# An antibody Fv against a Cupriavidus DUF3077 protein

The target is a DUF3077 domain-containing protein from Cupriavidus.

Target sequence: MTDIEHDDLFRRVGYYDFRAYTQRTSNGLNQGFVLVLHHMMLGTVQSVFRAGKPQAQSAIALAMALEKLQHLVAIAAEDDLPLGSGEQSI

Starting heavy chain (HC) and light chain (LC), each numbered sequentially: VH: QVQLVQSGAEVKKPGASVKVSCKASGYNIYEDYTNWMRQAPGQGLEWMGWINAEYRLAKYADKFQGRVTFTLDTSISTAYMELSRLRSDDTAVYYCARMDSDTFVIDYWGQGTLVTVSS VL: DVVMTQSPLSLPVTLGQPASISCRSSQSLLHSNGITYLHWYLQKPGQSPQLLIYKVSNRFSGVPDRFSGSGSGTDFTLKISRVEAEDVGVYYCMQMTANRATFGQGTKLEIK

Predicted complex (target, then binder):
Amino acid sequence: MTDIEHDDLFRRVGYYDFRAYTQRTSNGLNQGFVLVLHHMMLGTVQSVFRAGKPQAQSAIALAMALEKLQHLVAIAAEDDLPLGSGEQSI
Amino acid sequence: QVQLVQSGAEVKKPGASVKVSCKASGYNIYEDYTNWMRQAPGQGLEWMGWINAEYRLAKYADKFQGRVTFTLDTSISTAYMELSRLRSDDTAVYYCARMDSDTFVIDYWGQGTLVTVSS
Amino acid sequence: DVVMTQSPLSLPVTLGQPASISCRSSQSLLHSNGITYLHWYLQKPGQSPQLLIYKVSNRFSGVPDRFSGSGSGTDFTLKISRVEAEDVGVYYCMQMTANRATFGQGTKLEIK
Repeated sequence: MTDIEHDDLFRRVGYYDFRAYTQRTSNGLNQGFVLVLHHMMLGTVQSVFRAGKPQAQSAIALAMALEKLQHLVAIAAEDDLPLGSGEQSI
Repeated sequence: QVQLVQSGAEVKKPGASVKVSCKASGYNIYEDYTNWMRQAPGQGLEWMGWINAEYRLAKYADKFQGRVTFTLDTSISTAYMELSRLRSDDTAVYYCARMDSDTFVIDYWGQGTLVTVSS
Repeated sequence: DVVMTQSPLSLPVTLGQPASISCRSSQSLLHSNGITYLHWYLQKPGQSPQLLIYKVSNRFSGVPDRFSGSGSGTDFTLKISRVEAEDVGVYYCMQMTANRATFGQGTKLEIK
């Protein structure tokens, strides 16, 4: 499995896939998101993280999502992300 | 109005531990990062690490790995830093600070907590 | 670790004159996303540090426009166009490129 891909909207690090995207809000604004898939032996865990506040321009919302994606990728390169339900101590 | 209010000054002997609290208001401590820094008298700032509740993850600067622990109690919006096996060169002002989870910038700092370690 | 080196470490300045502080990193701070996570803080005497400039050149809320930041890669500069008495303190650059921060040594700005 390749660790890093350079598609602006998609990255893979180890057993993680990351995808930045936007969705239109009910008010006609644009909300950025990062989808995270963690591929594990027993299956895939999915999480979605909101990026910034809704924006009038979709390009701005997508840029916020890309910044959050790169942040999460940097974390995943060093540590596992504890996705899903969390009763883990920190 | 973001505010971080830290616990009061502490005096400790070498070998002891200290736990500094940092109560946050005006933002959601669950989503944002809490960073910890220290500053020895007359010296510069030194980053100790951060904790994030949403990711359930803490990062520690290599120098402090194994001696420092960050915890959170999100129900009372309070972060904690505990430093163990104290030495005289741990005498410093300890700061907590917010890192905005949308910009990834440390923007607001607590007032600082003086920890004095002396025999 | 990324080492941040500031110069000068001591900066006496006459009121109303410009000041310039340099910060150099041991490796490029350009992130693959095109953002440079290089920030400037001021610690006034007896106070906590306060954010001045974030991501190289963006002034934080309430920071006067006489403060400006510039640079790229490994070389960064904070400029004060006209130093005022309230600008006295220690200035720090800081990077947070890989979710780990390092500070420069600090530059103490004083009025001559």

All structures and binding changes here are computed predictions, not experimental observations.

## CDR-H2 and the contacts around target E67

The first mutant combines R to F at HC position 56 with K to N at LC position 55, and is predicted to be a weaker binder than the starting design. HC R56 lies against target P82 and hydrogen-bonds to its backbone, while LC K55 forms a salt bridge with target E67. Neither replacement can make the same bond, but the mutant cannot be placed reliably on the target, and either swap could be responsible.

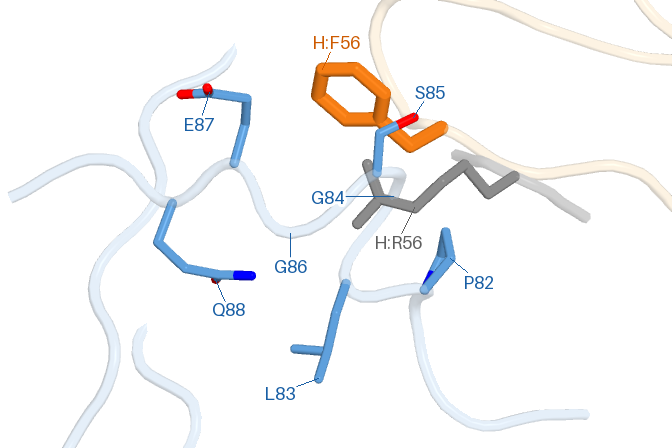
R to F at HC position 56 near target P82 to Q88, with the old side chain gray, the new one orange and target residues blue. Dashes in these pictures mark polar contacts in a single prediction; only those that persist from model to model count as bonds in the text.

The mutant with R to A at HC position 56 should bind about as well as the starting design. Alanine only grazes target P82. HC W50 picks up target I75, while HC L57 loses target D79 and LC N99 its hydrogen bond to target H71. The arginine looks dispensable, but the swap is not kept.

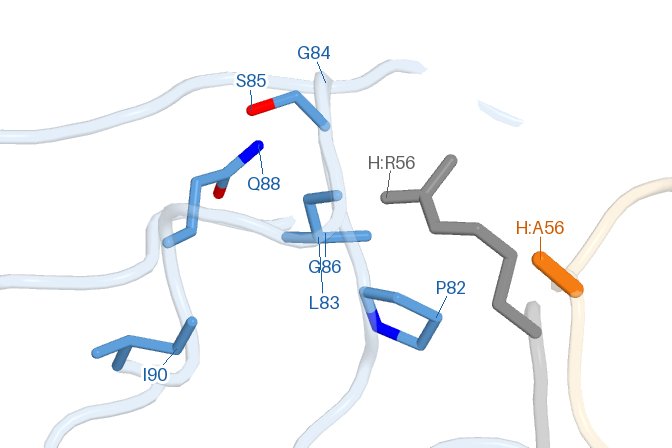
R to A at HC position 56, near target P82 to G86 and I90.

Basically, Y to N at HC position 55 pushes predicted binding downward. The tyrosine rests on a hydrophobic patch made of target F49, L72 and I75. The mutant's position is uncertain, but a small polar amide probably covers that patch poorly.

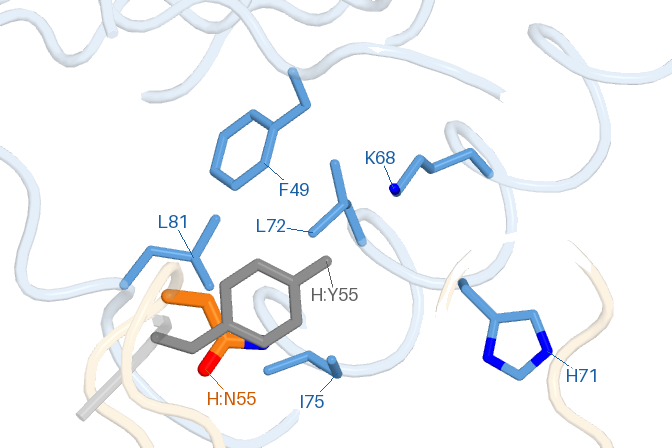
Y to N at HC position 55, with target F49, L72 and I75.

The thing to know about Y to W at HC position 55 with K to H at LC position 55 is that the pair weakens the modelled interaction. No trustworthy complex emerges. Tryptophan may crowd the patch around target F49, and histidine, shorter and mostly uncharged, may serve target E67 less well than lysine.

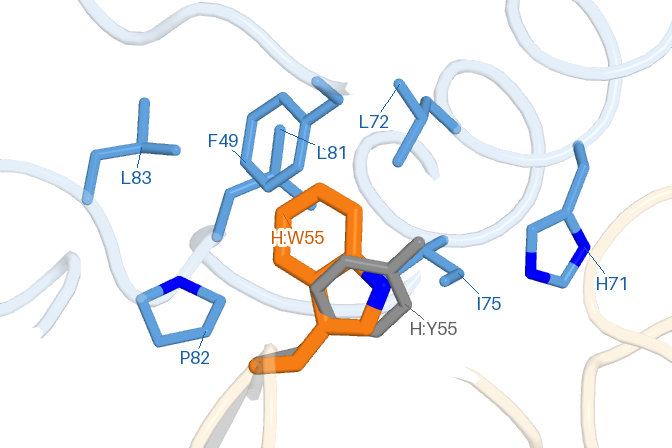
Y to W at HC position 55, with target F49, H71, L72 and I75.

For predicted binding, N to T at HC position 52 with A to G at HC position 53 is inconsequential. Both positions just brush target I90, before and after. Salt bridges appear from HC E54 to target K68 and from HC D102 to target K53, and HC L57 meets target I75, yet these bring no clear advantage. The starting design stays.

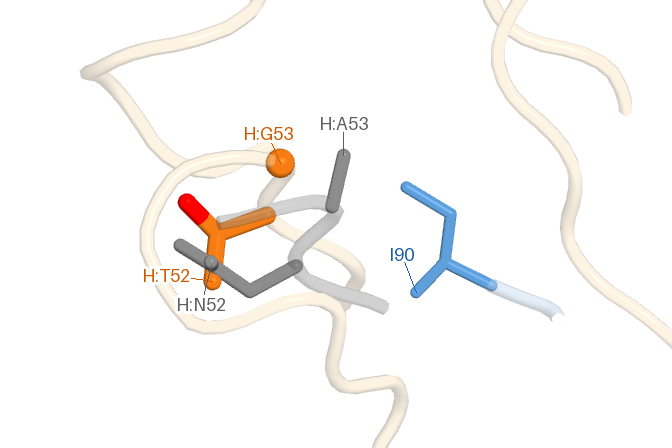
N to T at HC position 52 and A to G at HC position 53, beside target I90.

As a variant of the starting design, Y to I at LC position 37 is expected to be a weaker binder. The tyrosine hydrogen-bonds to target E67, which isoleucine's side chain cannot do. That loss is the likely cause, although the mutant's own contacts cannot be read with confidence.

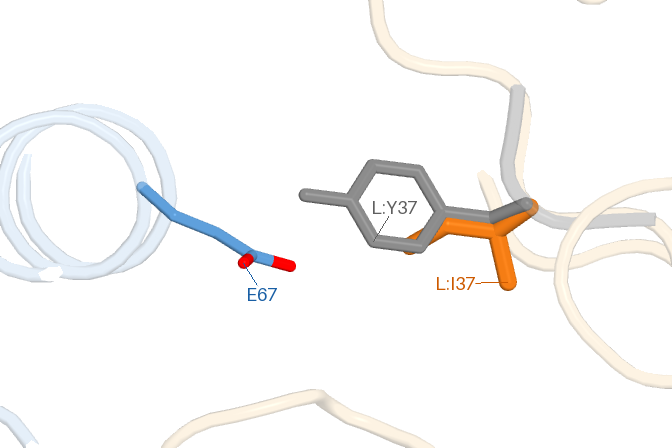
Y to I at LC position 37 beside target E67, with the mutant superimposed on the earlier design's pose.

## Target H71, E78 and the adjoining loop

The mutant with Y to W at HC position 33 and R to F at LC position 100 should bind less avidly than the starting design. HC Y33 both leans on and hydrogen-bonds to target H71, and LC R100 pairs with target E78. The swaps reshape the first contact and remove the charge behind the second. With no dependable structure, their effects cannot be separated.

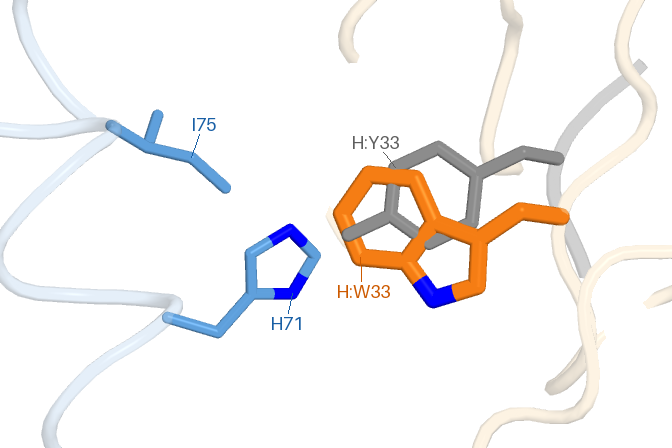
Y to W at HC position 33, with target H71 and I75.

Together, F to L at HC position 104 and S to L at LC position 32 push computed binding downward. The HC F104 ring spreads across target E67, K68 and H71, and LC S32 hydrogen-bonds to target Q70. Leucine offers neither a flat ring nor a hydroxyl. Either loss could matter, but the new arrangement is unresolved.

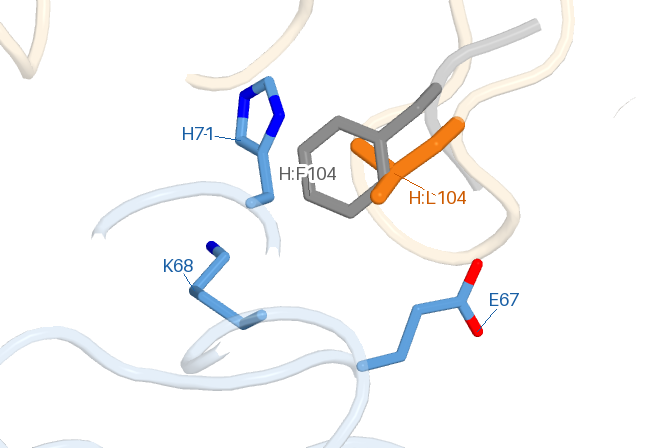
F to L at HC position 104, with target E67, K68 and H71.

The thing to know about K to R at HC position 59 is that it leaves the predicted interaction essentially alone. Arginine keeps the salt bridges to target E78 and D79 and also rests against that glutamate, while HC L57 loses target D79. Either positive side chain seems to suit this acidic pair, and lysine stays.

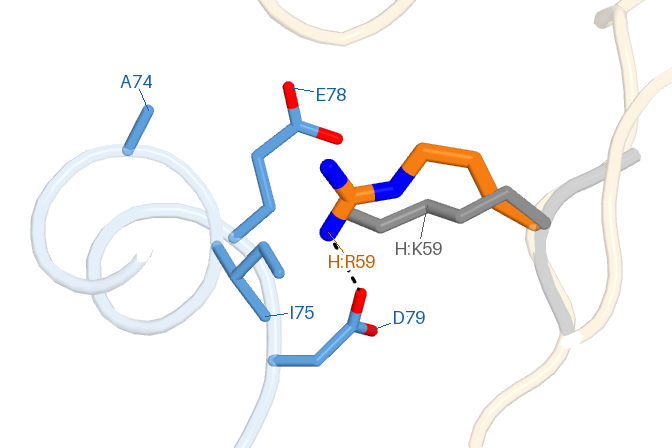
K to R at HC position 59, with target E78 and D79.

For modelled binding, L to W at HC position 57 is harmful. The leucine sits against target D79, a contact other mutants lose without evident cost. The bulk of tryptophan is therefore the likelier problem, though there is no reliable model to show a clash.

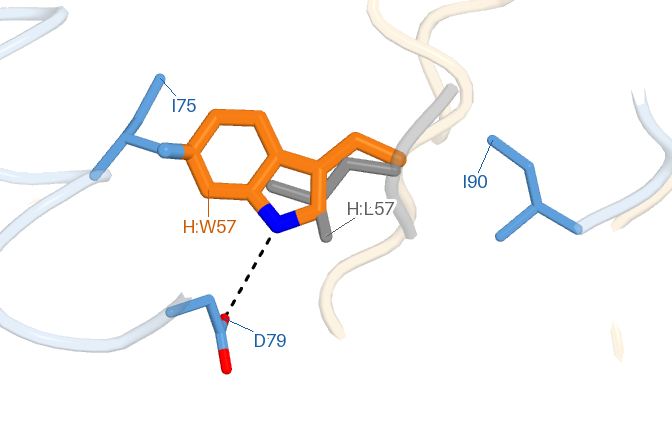
L to W at HC position 57, with target I75, D79 and I90.

Combining R to E at HC position 56 with K to R at HC position 59 gives a weaker predicted binder than the starting design, with no convincing placement. Since the second swap is neutral alone, suspicion falls on the glutamate. Alanine there gives up the hydrogen bond to target P82 harmlessly, so the trouble may be negative charge near an acidic stretch of the target.

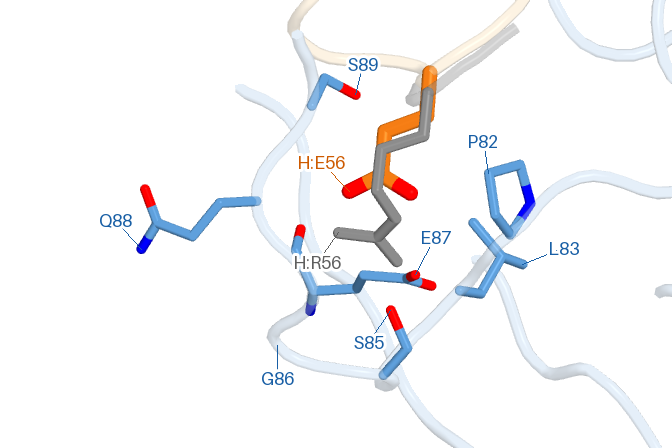
R to E at HC position 56, near target P82, L83 and S85 to S89.

## The LC loops along the target's helical face

The mutant with N to L at LC position 33 should bind far more avidly than the starting design, and becomes the best design so far. Asparagine contacts only target Q70, whereas leucine reaches target L66, E67 and Q70. HC W50 also settles against target I75. A nonpolar side chain plausibly suits the target's leucine and the carbon stems of its polar neighbours.

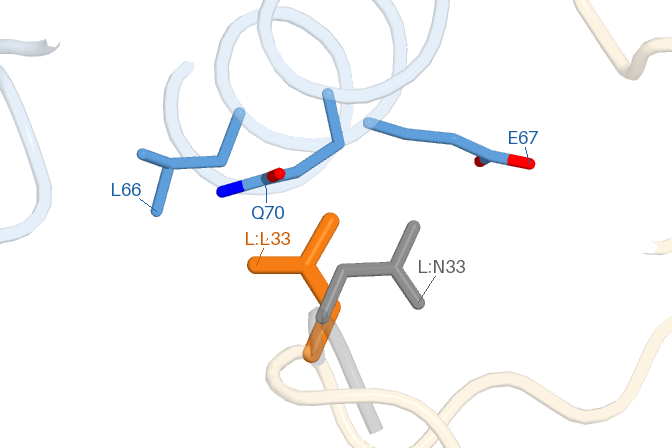
N to L at LC position 33, with target L66, E67 and Q70.

On that new background, N to Y at LC position 99 pushes predicted binding downward. The asparagine's hydrogen bond to target H71 gives way to a ring lying on target H71 and A74. Added surface apparently does not make up for a compact polar side chain here.

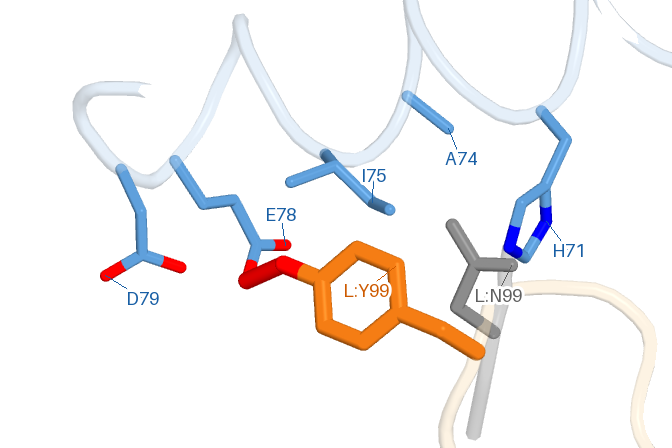
N to Y at LC position 99, with target H71, A74, I75 and E78.

The thing to know about A to D at HC position 58 is that it weakens the computed interaction. Alanine skims target I90, and aspartate finds no lasting partner. HC L57 gains target P82, but HC W50 leaves target I75 and HC R56 leaves target I90, so the cost may come through the neighbours.

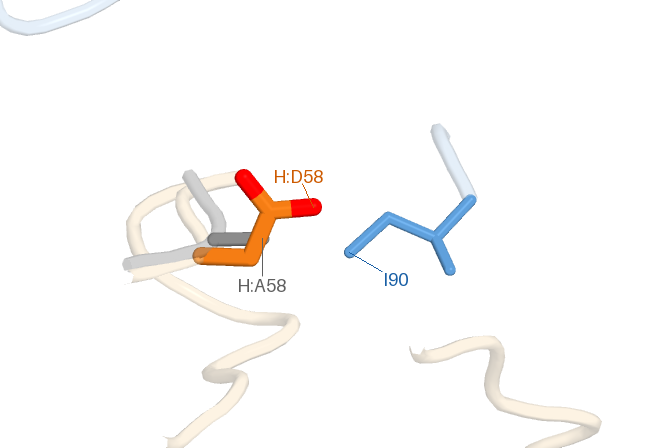
A to D at HC position 58, beside target I90.

## The HC loops and their LC neighbours

For predicted binding, E to D at HC position 31 with Y to L at HC position 55 is beneficial, and both swaps join the best design so far. The shorter aspartate loses the salt bridge that HC E31 makes with target R50, while leucine keeps the tyrosine's contacts with target F49 and L72. HC E54 gains a salt bridge to target K68, and HC D102 now touches target M64 and hydrogen-bonds to the backbone of target K53. Neither swap can take sole credit, but the hydrophobic patch seems not to need a ring.

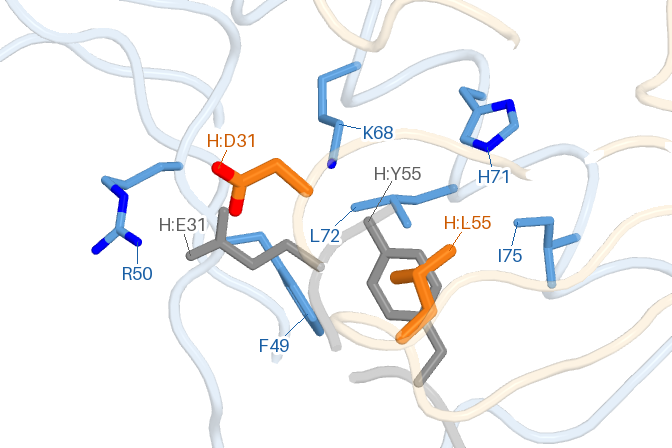
E to D at HC position 31 and Y to L at HC position 55, with target F49, R50 and L72.

As a variant of the best design so far, M to Q at HC position 99 with H to S at LC position 31 is predicted to be about equally effective, and is not kept. HC position 99 has no stable hold on the target either way, and serine loses the histidine's contact with target Q70. HC L57 also lets go of target I75, and HC D102 of the target K53 backbone, with little net effect.

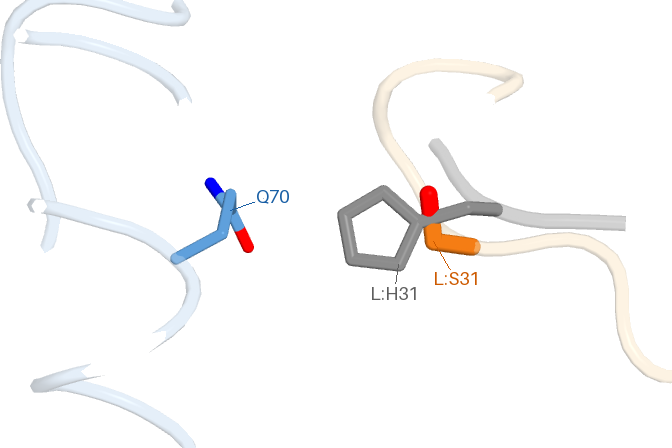
H to S at LC position 31, beside target Q70.

The mutant pairing M to Q at HC position 99 with M to I at LC position 96 should bind more avidly than the best design so far, and replaces it. Neither methionine steadily engages the target; nor does the isoleucine, and the glutamine only just reaches target H71.

Around them, LC A98 meets target H71, HC L57 moves from target I75 to D79, and HC D102 hydrogen-bonds to the backbone of target G52. HC Y33 stops leaning on target H71, and HC E54 loses its bridge to target K68. These exchanges do not clearly explain the gain, and neither swap is tested alone.

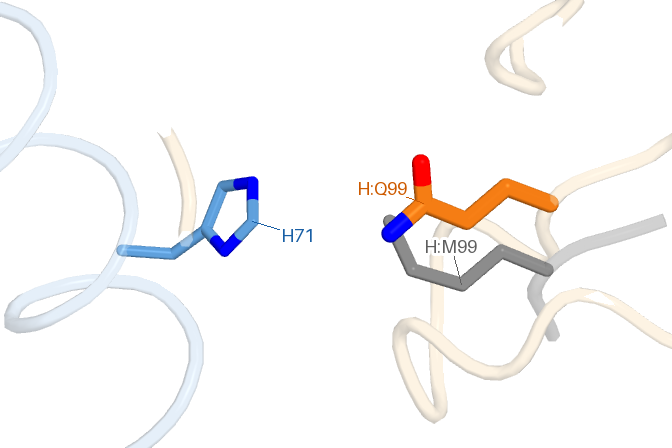
M to Q at HC position 99, beside target H71.

Basically, W to I at HC position 50 with R to F at HC position 56 pushes predicted binding far below the best design so far. Isoleucine loses the tryptophan's hold on target I75, and phenylalanine abandons target P82 for G86. Hydrogen bonds from HC Y33 to target H71 and from HC D102 to target G52 disappear, as does the contact of HC L57 with target D79. New contacts with target K68, Q70 and I75 evidently fail to compensate, and either swap may contribute.

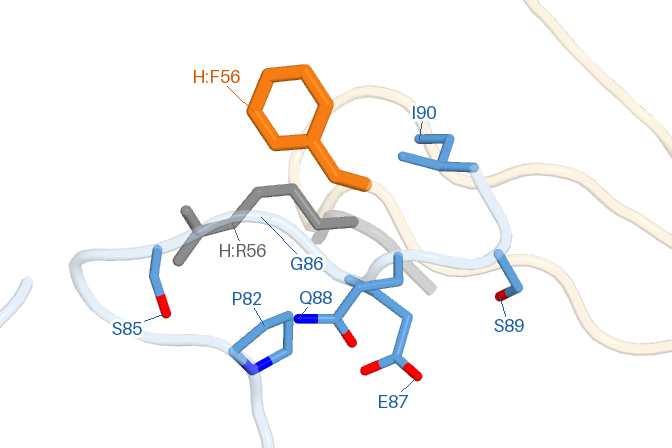
R to F at HC position 56, near target P82 and S85 to I90.

## The whole interface

The best design overall is predicted to bind far better than the start, and its interface is modelled with confidence. Its HC carries E to D at position 31, Y to L at position 55 and M to Q at position 99. Its LC carries N to L at position 33 and M to I at position 96.

Final sequences: VH: QVQLVQSGAEVKKPGASVKVSCKASGYNIYDDYTNWMRQAPGQGLEWMGWINAELRLAKYADKFQGRVTFTLDTSISTAYMELSRLRSDDTAVYYCARQDSDTFVIDYWGQGTLVTVSS VL: DVVMTQSPLSLPVTLGQPASISCRSSQSLLHSLGITYLHWYLQKPGQSPQLLIYKVSNRFSGVPDRFSGSGSGTDFTLKISRVEAEDVGVYYCMQITANRATFGQGTKLEIK

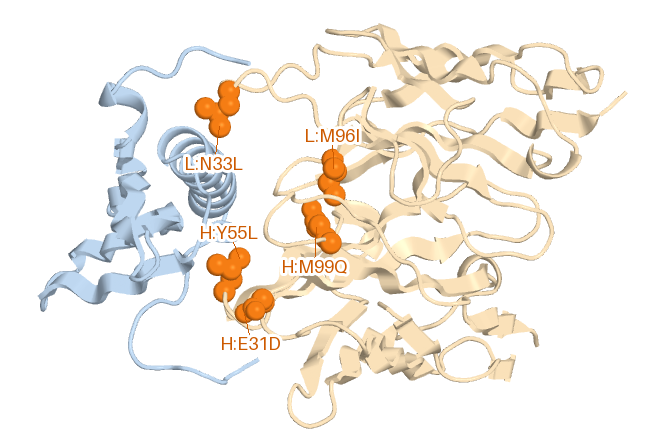
The final complex, with the target pale blue, the binder pale orange and side chains that differ from the start as orange spheres.

The predictions favor nonpolar cover along the target's helical stretch, most clearly leucine at LC position 33 against target L66, E67 and Q70. They also favor a moderately sized hydrophobic residue at HC position 55 for target F49 and L72. The rings of HC W50 on target I75 and HC F104 on target E67, K68 and H71 look worth keeping, though they are changed only in paired swaps. HC Q99 and LC I96 are favored together, perhaps indirectly.

Around these, the favored design matches polar groups: LC Y37 and K55 for target E67, HC Y33 for target H71, a small amide at LC position 99 for the target A74 backbone, and positive charges at HC position 59 and LC position 100 for the target's acidic E78 and D79 patch. The predictions argue against stripping away those partners, placing a small polar residue at HC position 55, adding bulky rings at HC position 57 or LC position 99, or putting an acid at HC position 58 or, probably, 56.